Researcher: How does a small helical binder grip a surface of alanines, leucines and valine, interspersed with serines, histidines and arginines? That is the problem at this site on a magnesium transporter MgtE intracellular domain-containing protein from Pseudomonadota.

The target sequence is: MLFRILETHSNDVLLRALRAAVAAHRPAALRSLLHARGERAFARALGELSGRVIADALSMLPAPERAGVLQHLPRAARKRLHEVECADPRHVLHAHRVAMPPRLSASC

The starting minibinder, 63 residues long, is: NAPELWQRLFSAPSGDREGYEALARRVRERIRELKAIGDPRYADEIDNLEFLLETIERLIREA

In silico complex, binder last:
């Protein structure tokens, strides 16, 4: 169980860094966090944040990296993100549907 | 380099203030080294290291 304890701590540090990078609007820092931890760990930590923070973070990533993170985003986090996008559709670029499953896009 | 120092932060034990402070010193030293070179090609790495330092200092305050 040591791996689970260490992974939980590492995810907490990542979560704190993500929150700070989004709040400070630092895209280069977000990309560095993604590269240091990988898509799966990054998406899991990002998925513990609010839908608004998730949306802001994704908007700062280039399209290929955004798509990769979306593919690993937990289901509950994708729902929170979807709810934010439905609440303010004018700011969401739906033309780039590769990053989102068609089912999620269609249900707005 | 910045990715290695981020990995050291992620591997640090929870609540290890002494470890965080040691890492902060290493990050400050690296920033000084890069700035002393004065090559603009290091500007992005310096910015990343400064964000890493801010993150470590926040963790120290909260520990």
């Amino acid at each position: 169980m040591l791996f689970r304890i260490l992974e939980t701590h590492s995810n907490d540090v990542l979560l704190r860094a993500l929150r700070a990078a989004v709040a400070a609007h630092r895209p280069a820092a977000l990309r560095s966090l993604l590269h240091a931890r990988g898509e799966r760990a990054f998406a899991r930590a990002l998925g513990e944040l609010s839908g608004r923070v998730i949306a802001d973070a994704l908007s700062m990533l280039p399209a290929p990296e955004r798509a990769g993170v979306l593919q690993h985003l937990p289901r509950a986090a994708r729902k929170r993100l979807h709810e934010v996008e439905c609440a303010d559709p004018r700011h969401v670029l739906h033309a780039h549907r590769v990053a989102m499953p068609p089912r999620l896009s269609a249900s707005c | 380099n910045a990715p290695e120092l981020w990995q050291r932060l992620f591997s640090a034990p929870s609540g290890d203030r002494e470890g965080y402070e040691a890492l902060a010193r290493r990050v400050r030293e690296r920033i000084r080294e890069l700035k002393a070179i004065g090559d603009p090609r290091y500007a992005d790495e310096i910015d990343n290291l400064e964000f890493l330092l801010e993150t470590i200092e926040r963790l120290i305050r909260e520990a």

Modeller: It has to cover the nonpolar surface without stranding polar groups away from water or a partner. Every structure and every verdict on binding here comes from prediction, not measurement. Each round mutates the best binder so far, called the template, and is judged against it.

Researcher: What does F to Y at position 51, in helix 3, do?

Modeller: It is predicted to impair binding. Binder F51 lies against the target's A20, A21, R26 and A29, whereas the tyrosine variant cannot be placed reliably. The added hydroxyl may be hard to accommodate among those methyl groups, though that is an inference. The template keeps F51.

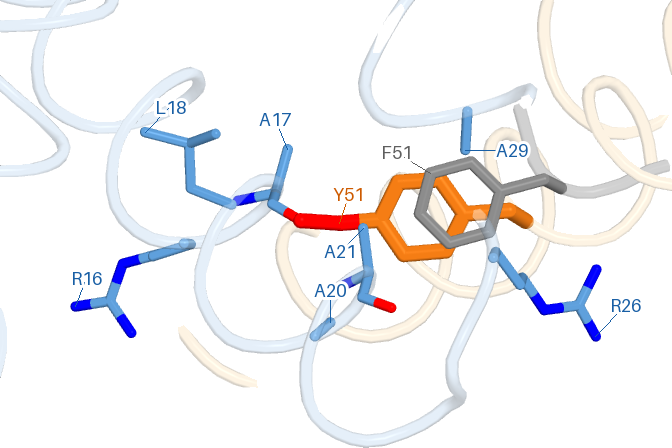
F to Y at binder position 51, with the old side chain gray, the new one orange, and target residues including A20, A21, R26 and A29 blue. The close-ups each come from a single predicted structure, whose polar contacts are dashed; the text counts only contacts that most of the models share.

Researcher: And S to P at position 14, in the loop after helix 1?

Modeller: That is predicted to improve binding, and P14 enters the template. Both serine and proline rest against target H9. Binder F10 gains contact with target A36, while binder A12 loses a backbone hydrogen bond to H9. Proline restricts the backbone and removes a hydroxyl, and either effect might suit this loop.

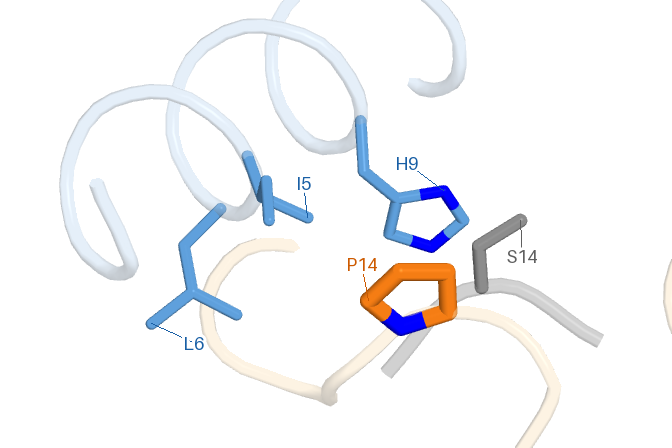
S to P at binder position 14, with target I5, L6 and H9.

Researcher: What about Q to K at position 7 together with A to I at position 12?

Modeller: The pair is predicted to improve binding greatly, and both are carried forward. In helix 1, K7 meets target A36 just as glutamine does. In the loop, I12 grazes target L6 and H9, where alanine grazes only H9.

More happens elsewhere. Binder W6 trades target A17 for A29 and S32, and binder N48 reaches target A28. Binder F10 loses its backbone hydrogen bond to target S10, and binder E54 its salt bridge to target R26. The binder may be settling differently, but these contacts do not readily explain so large a gain, and neither mutation can take the credit alone.

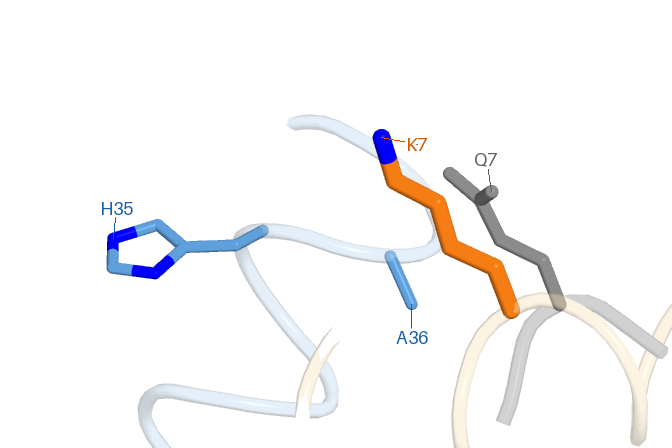
Q to K at binder position 7, with target H35 and A36.

Researcher: How does E to Q at position 54, in helix 3, fare?

Modeller: Predicted binding is about the same, so E54 stays. In this template the glutamate only brushes target R26, and glutamine finds no lasting partner. Binder F51 adds a contact with target A24. Removing the negative charge seems to cost little when its pairing is already marginal.

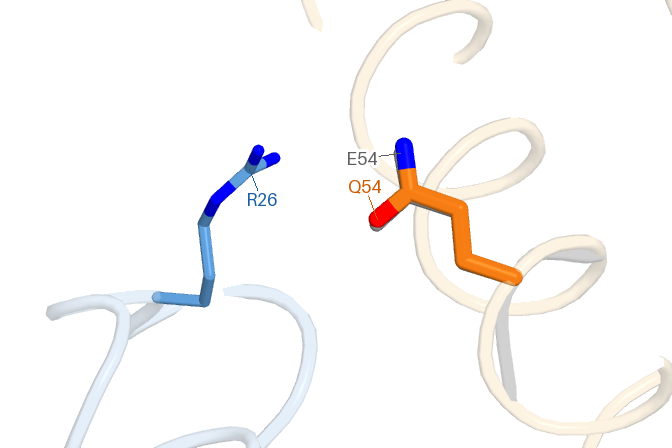
E to Q at binder position 54, with target R26.

Researcher: Suppose helix 3 takes both N to R at position 48 and E to A at position 54.

Modeller: Together they leave predicted binding essentially unchanged, and neither is kept. Binder N48 touches target A28 and hydrogen bonds to S32, while arginine retains only the A28 contact. A54 gives up the faint contact with target R26. Elsewhere, binder P3 gains target H35 and A36, while binder F10 loses A36 and binder T55 loses target A17. Gains and losses may cancel.

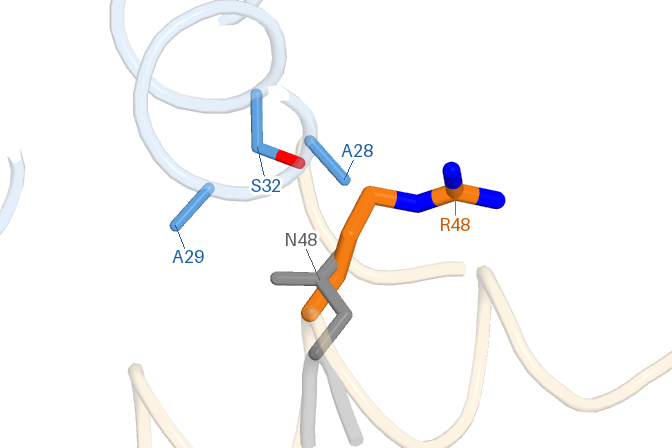
N to R at binder position 48, with target A28, A29 and S32.

Researcher: What comes of F to Y at position 10 with R to S at position 58?

Modeller: This round is predicted to impair binding severely, and the template stands. From helix 1, binder F10 sits among target V13, L14, L33, A36 and R37, while R58 in helix 3 only skims target A20. The variant has no dependable bound arrangement. I suspect the cost of putting a hydroxyl into that largely nonpolar pocket, but losing the arginine could also matter.

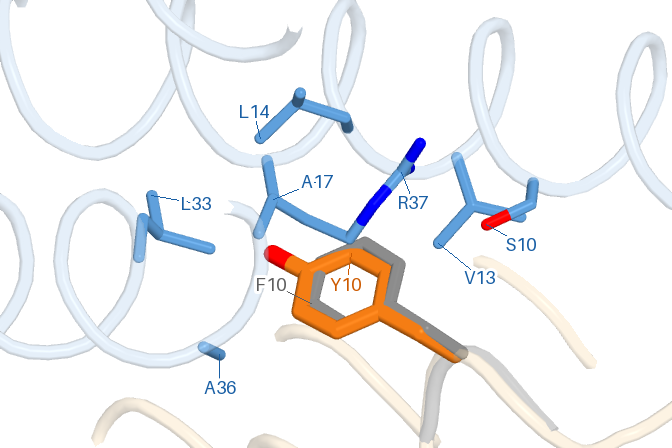
F to Y at binder position 10, laid onto the earlier design's pose, with target residues including V13, L14, L33, A36 and R37.

Researcher: And W to T at position 6 with F to W at position 10, both in helix 1?

Modeller: A large impairment of binding is predicted, so both are dropped. Binder W6 covers target A29, S32 and L33, whereas the much smaller threonine reaches only A36. W10 keeps the phenylalanine's partners except A36. Binder N48 shifts its hydrogen bond from target S32 to the backbone of A29, and binder E54 regains its salt bridge with target R26. Lost coverage at position 6 and crowding at position 10 are both plausible causes, and this round cannot separate them.

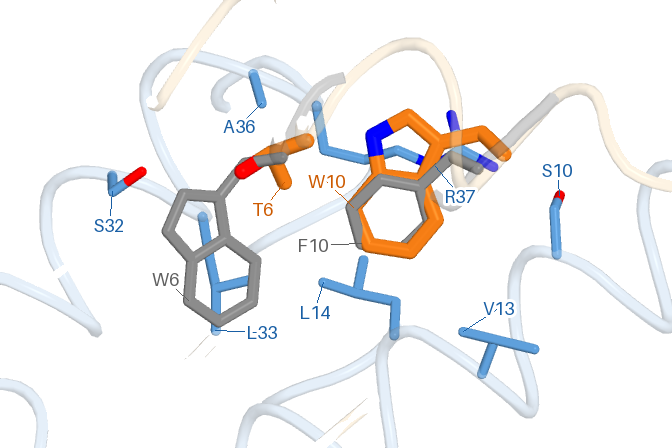
W to T at binder position 6 and F to W at position 10, with target residues including V13, L14, S32, L33 and A36.

Researcher: What happens with L to A at position 9, also in helix 1?

Modeller: It is predicted to impair binding sharply, and L9 is retained. Leucine leans on target V13, while alanine makes no consistent contact. Binder W6 exchanges target A29 and S32 for A17, and binder F10 regains its backbone hydrogen bond to target S10. A lone methyl group may be too little to support the packing around these aromatic residues.

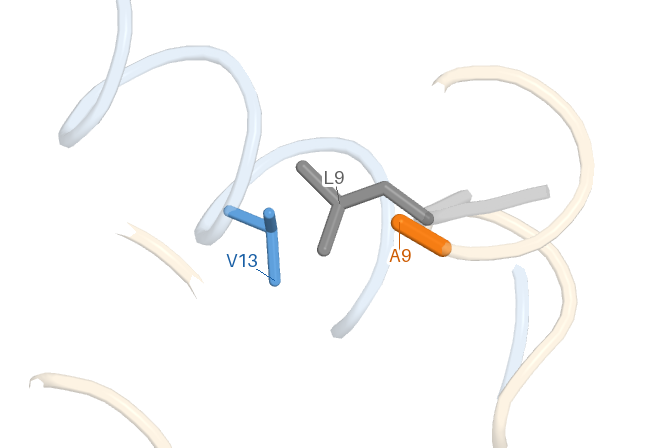
L to A at binder position 9, with target V13.

Researcher: How about F to E at position 10?

Modeller: Glutamate is predicted to impair binding greatly, so it is not adopted. The ring's contacts with target V13, L14, L33, A36 and R37 give way to a complex too uncertain to interpret. Although R37 could in principle pair with a carboxylate, burying a charge beside valine and leucines probably costs much more than that would return.

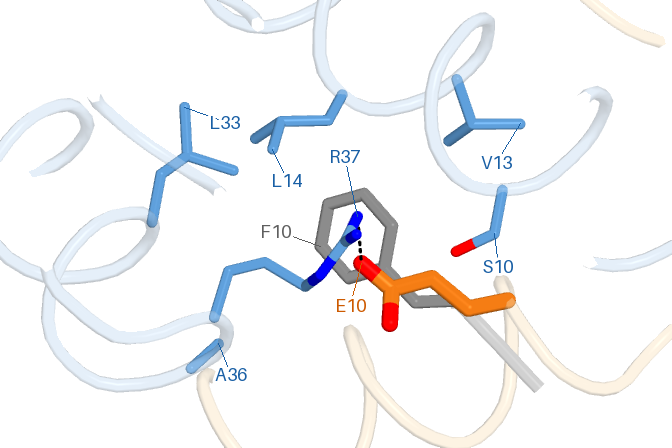
F to E at binder position 10, with target S10, V13, L14, L33, A36 and R37.

Researcher: Take F to W at position 10 with Y to N at position 20.

Modeller: The prediction is badly impaired binding, and the template is unchanged. In the template, F10 fills its pocket and Y20, from helix 2, hydrogen bonds to target H9. The variant yields no trustworthy placement. Tryptophan may be too bulky, and asparagine too short to reach H9. Both rounds with W10 include another mutation, so its own effect remains unresolved.

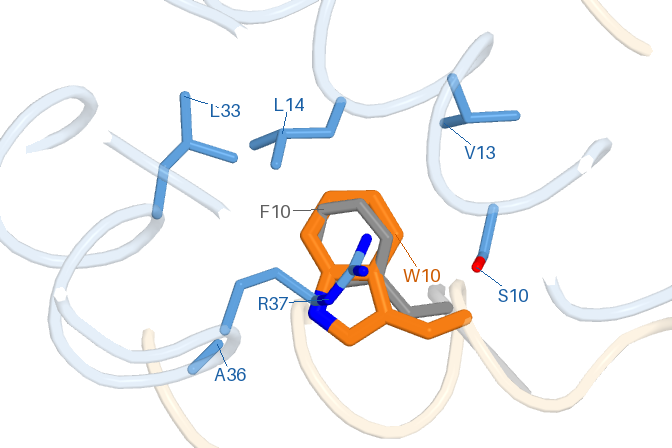
F to W at binder position 10, with target S10, V13, L14, L33, A36 and R37.

Researcher: What does P to N at position 13 do in the loop?

Modeller: It makes no appreciable difference to predicted binding, and P13 stays. Proline lightly touches target L6 and H9, while asparagine sits more firmly against L6. This position appears to tolerate a more flexible, polar residue without benefiting from it.

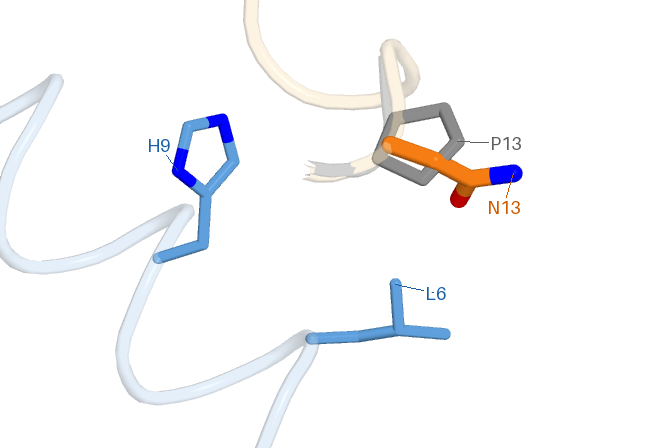
P to N at binder position 13, with target L6 and H9.

Researcher: And L to V at position 9?

Modeller: Predicted binding holds about level, so the template keeps leucine. Valine only just reaches target V13, which leucine contacts fully. Among other shifts, binder P3 gains target S32 and H35, and binder W6 moves from target A29 to A17. Set beside alanine, this suggests that some nonpolar bulk matters here, even without close contact with V13.

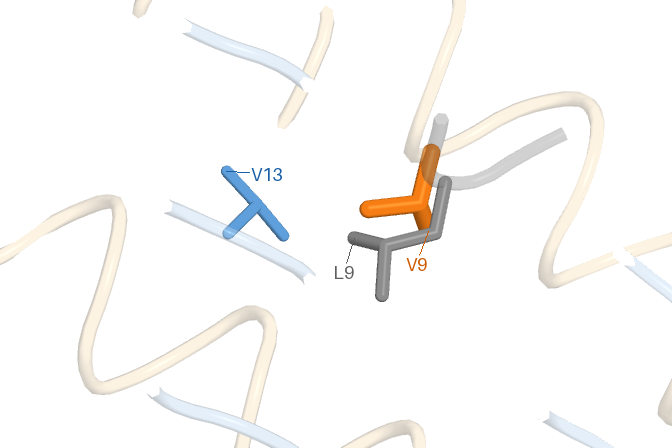
L to V at binder position 9, with target V13.

Researcher: What is the outcome of F to A at position 10?

Modeller: It is predicted to impair binding severely, and F10 remains. No credible bound structure emerges for the variant. A methyl group presumably cannot span the space from target V13 and L14 across to L33, A36 and R37. Since this single mutation adds neither charge nor bulk, it points to the value of the ring itself.

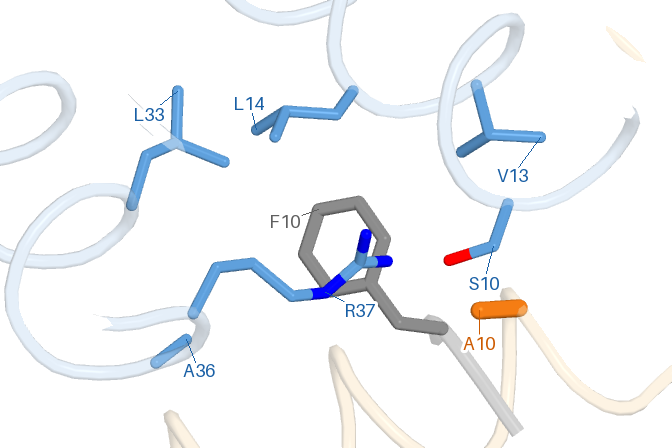
F to A at binder position 10, with target S10, V13, L14, L33, A36 and R37.

Researcher: How does P to A at position 14 compare?

Modeller: The two are roughly equal in predicted binding, and P14 is kept. Alanine lies against target H9 as proline does. That weakens rigidity as the explanation for proline's advantage over serine. Removing the serine hydroxyl may matter more, although the template has changed between those comparisons.

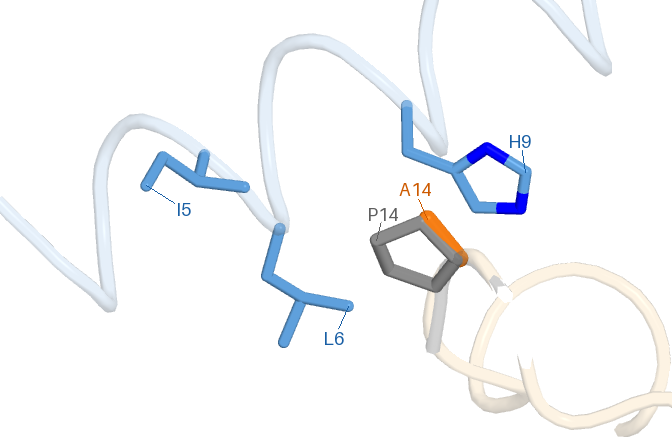
P to A at binder position 14, with target I5, L6 and H9.

Researcher: What about L to M at position 9?

Modeller: Binding is predicted to stay much as it is, and L9 stays too. Methionine preserves the contact with target V13, though binder T55 loses target A17. A flexible nonpolar chain apparently substitutes for a branched one, consistent with a need for bulk more than an exact shape.

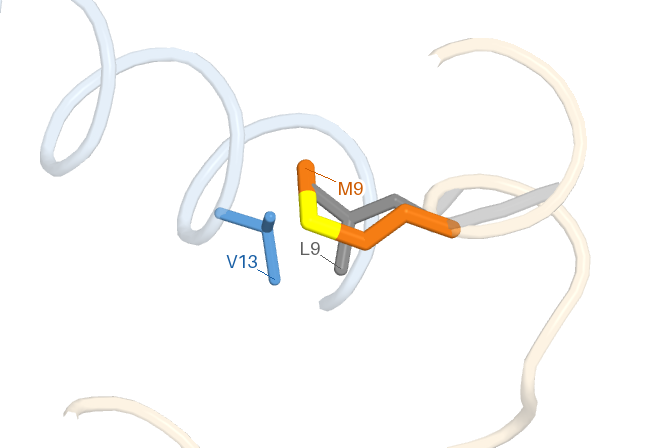
L to M at binder position 9, with target V13.

Researcher: And E to K at position 54?

Modeller: The charge reversal is predicted to be about neutral for binding, and is not carried forward. Where glutamate brushes target R26, lysine brings a like charge near it, and binder F51 picks up target A24. The flexible lysine may leave its charge in water, softening any repulsion. As with glutamine, charge here seems to count for little.

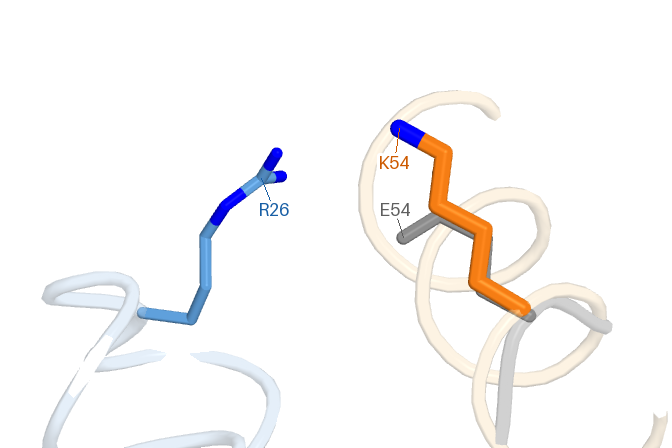
E to K at binder position 54, with target R26.

Researcher: What follows from F to L at position 51?

Modeller: Predicted binding hardly moves, so F51 is retained. Leucine keeps target A20, A21 and R26 but gives up A29, which binder N48 now touches. An aromatic ring thus seems dispensable here. Taken with the tyrosine result on the starting design, this suggests that the alanine-rich patch prefers a purely nonpolar partner.

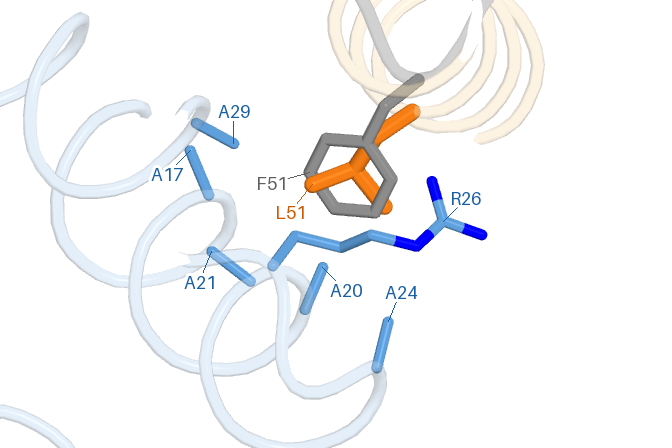
F to L at binder position 51, with target A17, A20, A21, A24, R26 and A29.

Researcher: How does N to A at position 48 fare?

Modeller: It is predicted to improve binding, and A48 joins the template. Alanine keeps the contact with target A28 and gives up the hydrogen bond to S32. Binder P3 now meets target S32, H35 and A36, while binder W6, L9 and F10 lose target A29, V13 and A36, respectively.

Alanine favors a helix more than asparagine does, and its small size may let the chains sit closer. That would fit the lack of gain with arginine, though that variant also has a mutation at position 54. The lost hydrogen bond may scarcely repay the cost of taking an amide out of water.

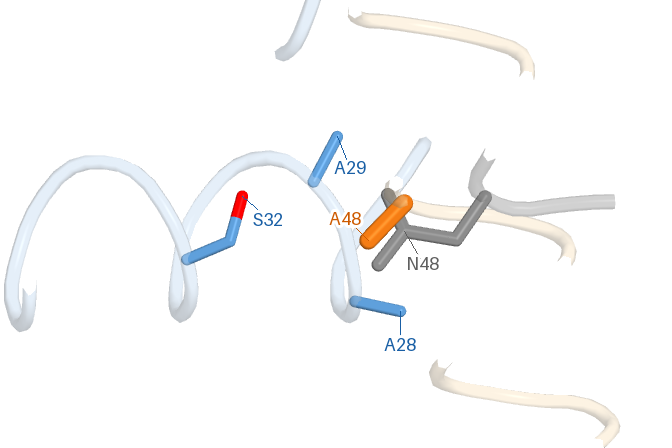
N to A at binder position 48, with target A28, A29 and S32.

Researcher: And P to H at position 14?

Modeller: No real change in binding is predicted, and proline stays. In this template P14 touches target I5 and H9, while histidine retains only H9. Since alanine and histidine both match proline, neither rigidity nor a nonpolar side chain seems essential. The contacts leave serine's poorer showing unexplained.

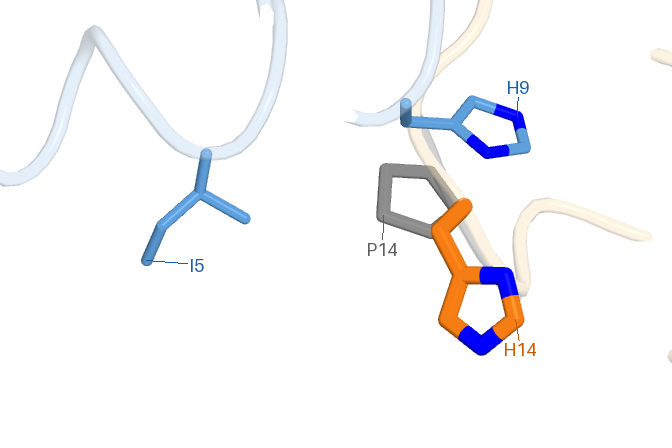
P to H at binder position 14, with target I5 and H9.

Researcher: Which design ranks best overall?

Modeller: The one carrying Q to K at position 7, A to I at position 12, S to P at position 14 and N to A at position 48. It is predicted to bind far better than the start, and its interface is modelled with confidence.

Its sequence is: NAPELWKRLFSIPPGDREGYEALARRVRERIRELKAIGDPRYADEIDALEFLLETIERLIREA

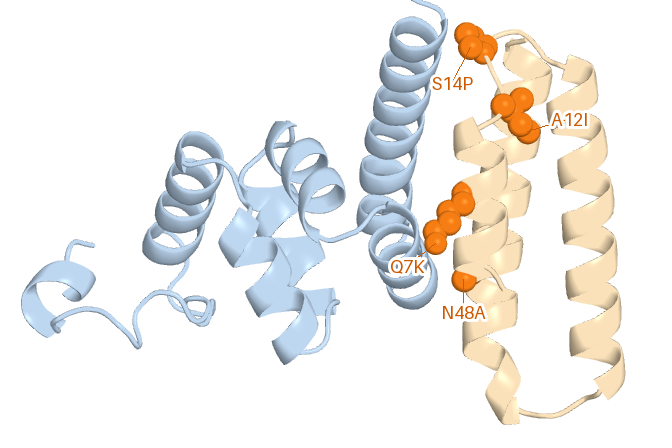
The whole final complex, with the target pale blue, the binder pale orange, and side chains that differ from the start as orange spheres.

Researcher: So what does this target want from a binder?

Modeller: The predictions favor a nonpolar core supplied by helices 1 and 3. The clearest preference is phenylalanine at binder position 10, against target S10, V13, L14, L33 and R37. Beside it, binder W6 covers target A17, S32, L33 and A36 and hydrogen bonds to S32, though its contribution is never isolated. Position 9 accepts leucine, valine or methionine. In helix 3, phenylalanine or leucine suits position 51, over target A20 and A21, and alanine is favored at position 48, against target A28.

Around that core, binder K7 and I12 are favored as a pair, and position 14 takes proline, alanine or histidine beside target H9. The final model also has a hydrogen bond from binder Y20 to H9, and salt bridges from binder D47 and E54 to target R26 and from binder E62 to target R16. Their individual value is unproven, and position 54 tolerates even charge reversal in an earlier template.

The predictions argue against alanine or glutamate at position 10, alanine at position 9, tyrosine at position 51 and serine at position 14. With less certainty, because they come in paired mutations, they also disfavor tyrosine or tryptophan at position 10 and shrinking binder W6, Y20 or R58.